Engineer: A tryptophan sits on a strand of our site on human interleukin-1 receptor-like 2, in an Ig-like C2-type domain. The binder is a nanobody.

Target sequence: DGCKDIFMKNEILSASQPFAFNCTFPPITSGEVSVTWYKNSSKIPVSKIIQSRIHQDETWILFLPMEWGDSGVYQCVIKGRDSCHRIHVNLT

Starting nanobody: EVQLLESGGGEVQPGGSLRLSCAASGFTLSNYYNSWYRQAPGKQREWVSTITPRGSPYYAESVKGRFTISRDNAKNTLYLQMSSLRAEDTAVYYCAATRLTPDIPKFSGLKDADYWGQGTLVTVKP

Predicted complex (target, then binder):
């Protein structure tokens, strides 16, 4: 789809605690961009899922709280005027 | 000097209501994620509610529908309105402020707060 893929290192997180992760990468996000978070390559952004513990606040994905079932791969899509980057974050 | 100070705790009958306040000095609450936590005797500290800098509230499932978090930016004060209180809500309640740094791509625990209050005790009588 024309987006450049960037893979972050795996993260190990504790269950039953609130967490946040910022999809802000200074060279990529220095201009006017839009940021959208997804889980497991879903076509539905996390911000559109009703009754979810997982939310988007601006560039942040929020886990309120994180539960063991939240492990998996998340994607943050950063779209600029002439650019698209997809950041992959693997939570374990 | 930076300080968070909780107040409003006390004893209440089951089904009753209390409003907790958390007054901040030395910094602006709305630049932070503001959270309430609680800790019952012998238990680990439990997340209760968070309000974002833009004012979006979030709640733990155990309190959803009964508790309301809010912030008065002019008074630099965070509130937790508690209703339909139950014995299991008995705990020391703490407010916390966490600054999420936008230029650092890392996971941040909201529990890793920059500032914590001293706590206010809420007792729901049997």
């Amino acid at each position: 789809d024309g987006c450049k893929d960037i893979f972050m290192k795996n993260e190990i997180l504790s269950a039953s605690q609130p967490f946040a992760f910022n999809c802000t990468f200074p060279p990529i996000t220095s201009g006017e961009v839009s940021v959208t978070w997804y889980k497991n390559s879903s076509k539905i952004p996390v911000s559109k899922i009703i009754q979810s513990r997982i939310h988007q606040d601006e560039t942040w994905i929020l886990f309120l709280p994180m539960e063991w079932g939240d492990s998996g791969v998340y994607q943050c899509v950063i779209k600029g005027r002439d650019s698209c980057h997809r950041i992959h974050v693997n939570l374990t | 000097e930076v300080q968070l100070l909780e107040s409003g705790g006390g004893e209440v009958q089951p089904g009753g209501s209390l409003r907790l306040s958390c007054a901040a000095s030395g910094f602006t609450l709305s630049n932070y994620y503001n959270s309430w936590y609680r800790q019952a005797p012998g238990k680990q500290r439990e997340w209760v509610s968070t309000i974002t800098p833009r004012g979006s509230p979030y709640y733990a499932e155990s309190v959803k529908g009964r508790f309301t978090i809010s912030r008065d930016n002019a008074k630099n004060t965070l509130y937790l309105q508690m209703s339909s209180l139950r014995a299991e809500d008995t705990a020391v309640y703490y407010c916390a402020a966490t600054r999420l740094t936008p230029d650092i791509p890392k996971f941040s625990g909201l529990k890793d707060a920059d500032y914590w209050g001293q706590g206010t005790l809420v007792t729901v009588k049997p």

Analyst: The structures are modeled, and every verdict on binding is a prediction drawn from them, with nothing measured. Numbering runs sequentially along each chain, without an antibody scheme.

Engineer: What happens with the binder's Tyr33 to Val in CDR1 and Pro53 to Arg in CDR2?

Analyst: The pair is predicted to be tolerated, and the start remains the best design so far. Tyr33 hydrogen-bonds to target Asp57 and rests against target Leu62, which valine hardly reaches. Arg53 adds salt bridges to target Asp57 and Glu58, possibly offsetting that loss.

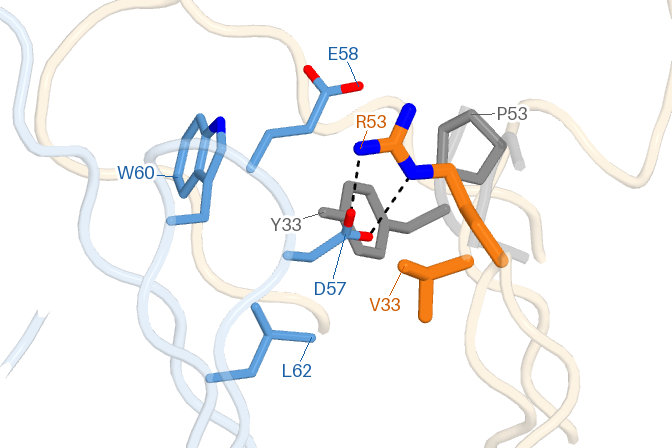
Tyr33 to Val and Pro53 to Arg, with old side chains gray, new ones orange, and target Asp57, Glu58, Trp60 and Leu62 blue. Dashes in these pictures mark polar contacts in a single prediction; the discussion ignores those that don't recur across predictions.

Engineer: And Tyr33 to Lys, with Pro102 to Gln in CDR3?

Analyst: That is predicted to be very damaging. No reliable pose emerges, so the cause is uncertain. Lysine may replace the ring poorly beside target Leu62, or glutamine may disturb Pro102's backbone hydrogen bond to target Asn22.

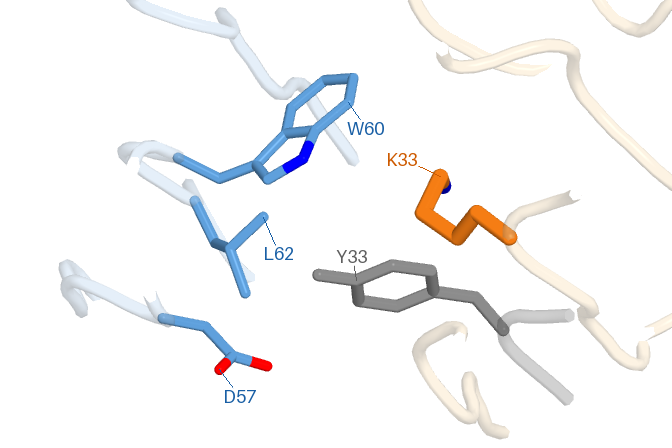
Tyr33 to Lys beside target Asp57, Trp60 and Leu62.

Engineer: What about Ile104 to Leu and Ser108 to Lys, both in CDR3?

Analyst: They are predicted to be harmless, but are not kept. Both new side chains reach target Trp60. Leu104 gains a backbone hydrogen bond to target Asn22, and position 108 retains its backbone pairing with target Ala20. The added contacts bring no clear benefit.

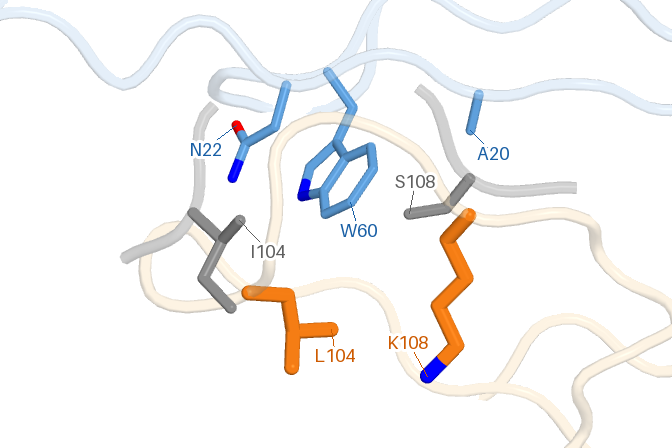
Ile104 to Leu and Ser108 to Lys with target Ala20, Asn22 and Trp60.

Engineer: Pro102 to Gly and Lys111 to Asn, in the same loop?

Analyst: Predicted binding is about the same, so the start stays. Glycine loses the backbone hydrogen bond to target Asn22, while Asn111 hydrogen-bonds to target Gln17, which lysine only brushes. Proline seems dispensable here.

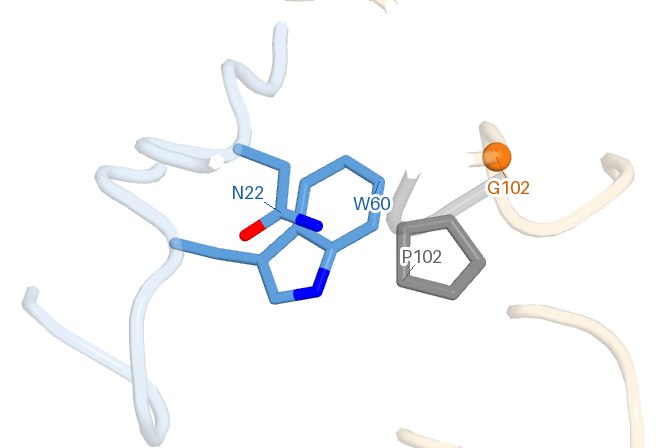
Pro102 to Gly near target Asn22 and Trp60.

Engineer: How do Ile104 to Arg and Phe107 to Ile fare?

Analyst: They are predicted to boost binding, giving a new best design so far. Phe107 lies among target Glu11, Leu13, Phe21, Val89 and Leu91, whereas Ile107 joins Arg104 against target Trp60. Arg104's backbone bonds to target Asn22, and binder Lys106 gains a salt bridge to target Glu11. Binder Ser108 trades its pairing with target Ala20 for contact with target Phe19. The loop appears to resettle, though neither substitution can take sole credit.

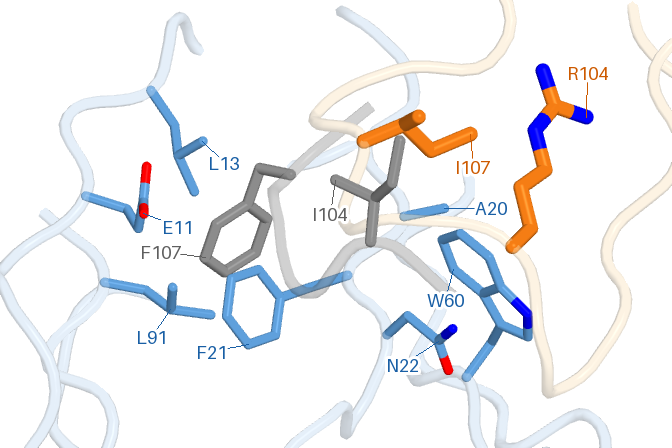
Ile104 to Arg and Phe107 to Ile among target residues including Glu11, Phe21, Asn22 and Trp60.

Engineer: From there, Thr50 to Ser in CDR2 and Pro105 to Leu in CDR3?

Analyst: The pair is computed to be neutral and is set aside. Serine, lacking threonine's methyl group, loosens contact with target Leu64. Position 105 only grazes target Trp60 with either side chain.

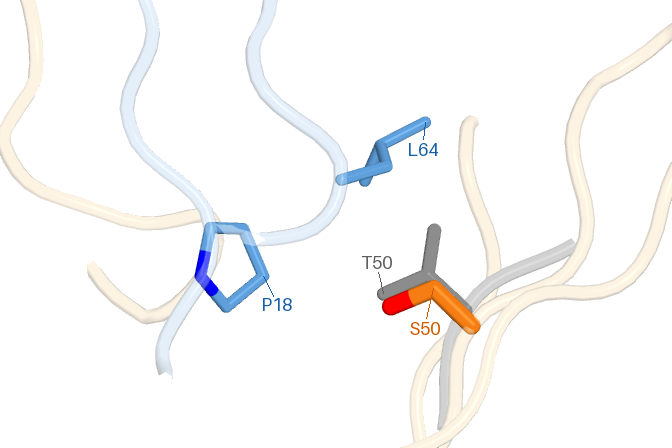
Thr50 to Ser near target Pro18 and Leu64.

Engineer: What of Tyr33 to Lys with Ile107 to Phe?

Analyst: This is expected to be a far weaker binder, and it has no dependable pose. It replaces Tyr33, which meets target Asp57 and Leu62, and Ile107, which meets target Trp60. Since the start accommodates Phe107, suspicion falls mainly on Lys33.

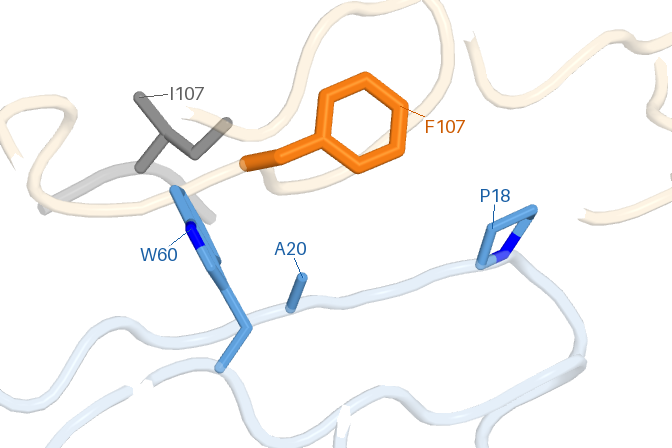
Ile107 to Phe with target Pro18, Ala20 and Trp60.

Engineer: And Leu100 to Asp with Thr101 to Ser, in CDR3?

Analyst: They are predicted to be very harmful, and the binder cannot be placed with confidence. Leu100 covers target Trp60 and Leu62, while Thr101 makes a backbone hydrogen bond to that tryptophan. A carboxylate probably suits this greasy patch poorly, especially near target Asp57, though serine may contribute.

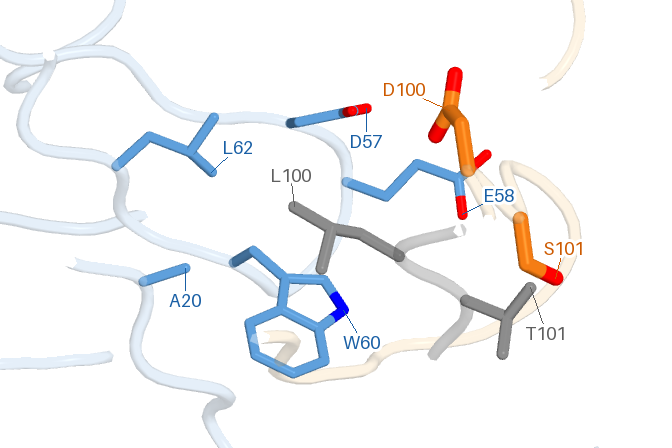
Leu100 to Asp and Thr101 to Ser laid onto the earlier pose, near target Asp57, Trp60 and Leu62.

Engineer: How about Thr98 to Phe and Leu110 to Pro, also in CDR3?

Analyst: Together they are computed to be favorable, and both carry forward. The contacts do not readily explain it: neither residue at 98 steadily touches the target, and Pro110 gives up leucine's contact with target Pro18. Binder Pro105 gains backbone pairing with target Asn22, so loop shape may matter.

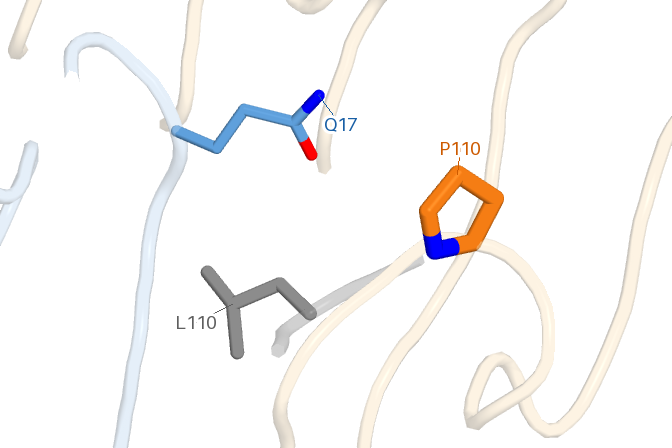
Leu110 to Pro near target Gln17, with the old binder laid onto the new pose.

Engineer: Then Pro105 to Arg and Lys106 to Arg?

Analyst: These are predicted to be advantageous and join the best design so far. Arg105 keeps the pairing with target Asn22, leaves target Phe25 for Phe21, and adds a salt bridge to target Glu11. Arg106 preserves lysine's bridge to that glutamate, bonds to target Ile12's backbone and lies against target Phe19. Arginine plausibly suits an acid flanked by aromatic rings. Binder Phe98 now meets target Pro18 too.

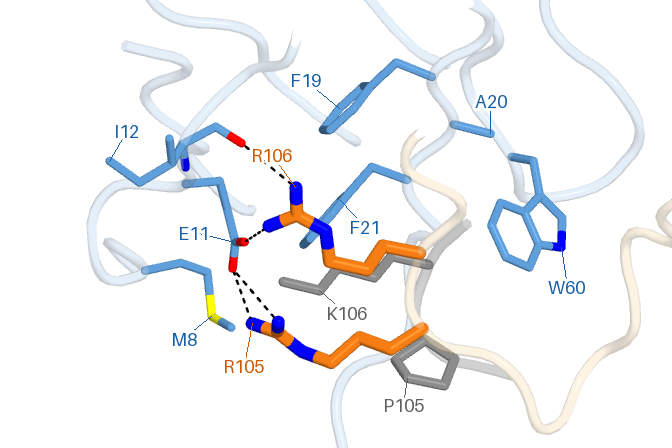
Pro105 to Arg and Lys106 to Arg with target Glu11, Ile12, Phe19 and Phe21.

Engineer: What do Leu100 to Ile and Pro110 to Thr do?

Analyst: They are predicted to be tolerated, without displacing the best design so far. Isoleucine, similar in size and character to leucine, still contacts target Asp57 and Trp60. Thr110 adds a backbone hydrogen bond to target Gln17, while binder Ile107 eases off target Ala20.

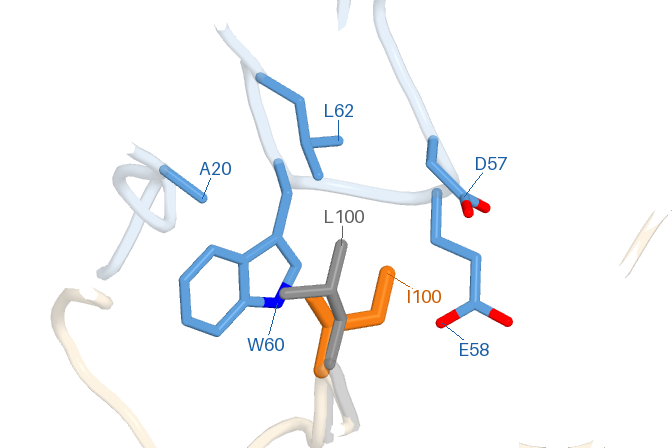
Leu100 to Ile beside target Asp57, Trp60 and Leu62.

Engineer: And Leu100 to Tyr with Ser108 to Trp?

Analyst: That is predicted to diminish binding sharply. Tyr100 hydrogen-bonds to target Asp57 and still meets target Trp60, while Trp108 extends beyond target Phe19 to Ile12 and Leu13. However, binder Tyr33 and Thr50 lose target Leu62 and Leu64, respectively. The larger rings may shift the binder's seating.

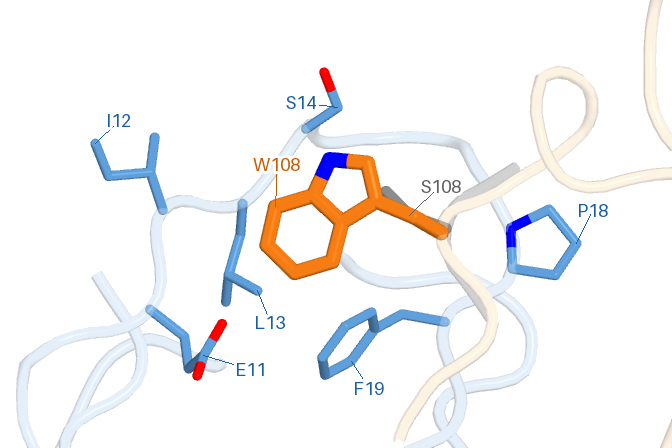
Ser108 to Trp among target residues including Ile12, Leu13 and Phe19.

Engineer: Arg106 to Trp and Ile107 to Arg?

Analyst: The pair is computed to be highly unfavorable, with no trustworthy pose. Tryptophan cannot reproduce the salt bridge to target Glu11, and arginine puts charge where Ile107 nestles against target Ala20 and Trp60. Either could be responsible.

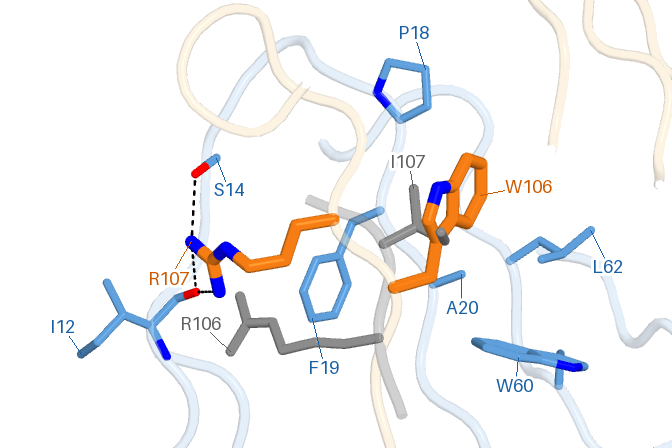
Arg106 to Trp and Ile107 to Arg with target Ile12, Phe19, Ala20 and Trp60.

Engineer: What about Arg105 to Thr and Gly109 to Ala?

Analyst: This design is expected to be a weaker binder. Thr105 retains contact with target Phe21 and Asn22 but loses the bridge to target Glu11, a plausible cost. Ala109 keeps the backbone pairing with target Pro18 and presses against it, while binder Phe98 loses that proline, so alanine may share the blame.

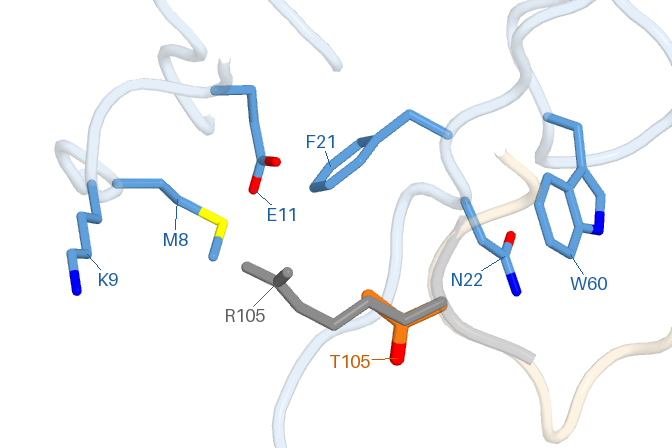
Arg105 to Thr near target Glu11, Phe21 and Asn22.

Engineer: How do Tyr33 to Arg and Leu100 to Trp compare?

Analyst: They are predicted to be severely damaging. Arg33 loses tyrosine's contacts with target Asp57 and Leu62, and Trp100 keeps target Trp60 but leaves that aspartate. Binder Trp47, in the framework, moves from target Gln17 and Pro65 to Leu64, suggesting a displaced interface.

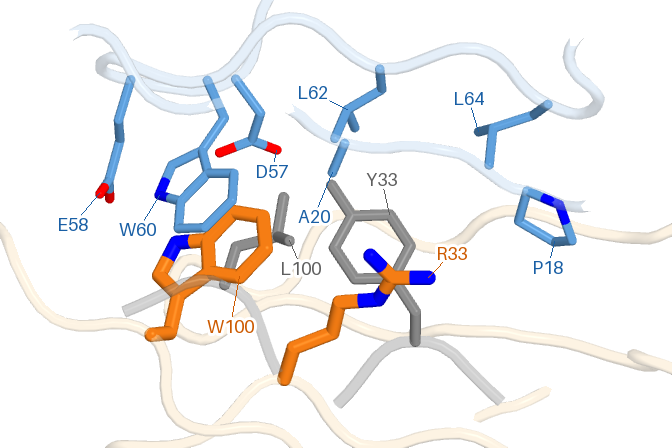
Tyr33 to Arg and Leu100 to Trp with target Pro18, Asp57, Trp60 and Leu62.

Engineer: And Phe98 to Ile with Thr101 to Ile?

Analyst: Those are predicted to diminish binding. Position 98 loses target Pro18, and position 101 loses its backbone hydrogen bond to target Trp60. Shorter reach at 98 or a shifted backbone at 101 could account for it.

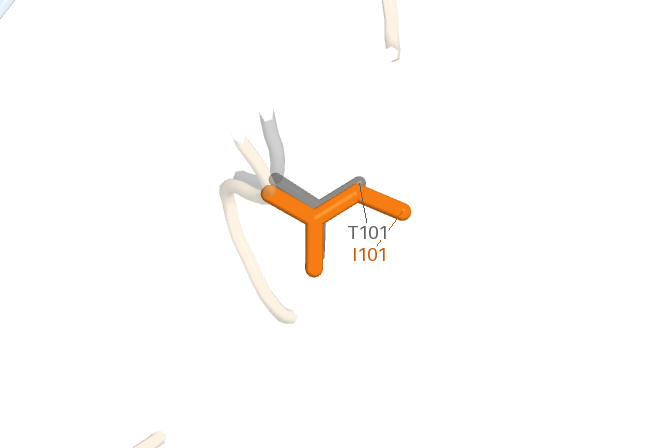
Thr101 to Ile, with no target residue close enough to draw.

Engineer: Which design is best overall?

Analyst: The one carrying Phe98, Arg104, Arg105, Arg106, Ile107 and Pro110. It is expected to be a far stronger binder than the start, with a confidently modeled interface.

Its sequence: EVQLLESGGGEVQPGGSLRLSCAASGFTLSNYYNSWYRQAPGKQREWVSTITPRGSPYYAESVKGRFTISRDNAKNTLYLQMSSLRAEDTAVYYCAAFRLTPDRRRISGPKDADYWGQGTLVTVKP

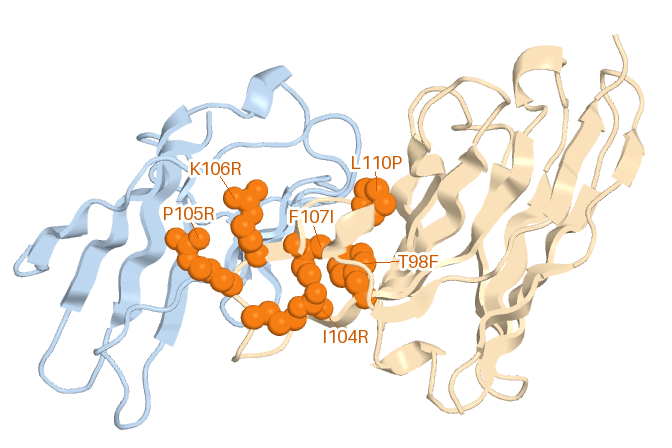
The final complex, target pale blue and binder pale orange, with side chains that differ from the start as orange spheres.

Engineer: So what does this target want from a binder?

Analyst: The predictions favor a CDR3 whose backbone pairs with target Pro18, Ala20 and Asn22. Binder arginines at 105 and 106 engage target Glu11 and the nearby phenylalanines. Around target Trp60, the binder does best with Arg104, Ile107, Thr101's backbone bond, and leucine or isoleucine at 100. Binder Tyr33 spans target Asp57 and Leu62, while binder Trp47, Thr50, Tyr58 and Phe98 cover the patch around target Pro18 and Leu64.

Because substitutions come in pairs, individual preferences remain inferences. Still, the predictions argue against lysine or arginine at binder position 33, an acid or large ring at 100, and giving up the salt bridges to target Glu11.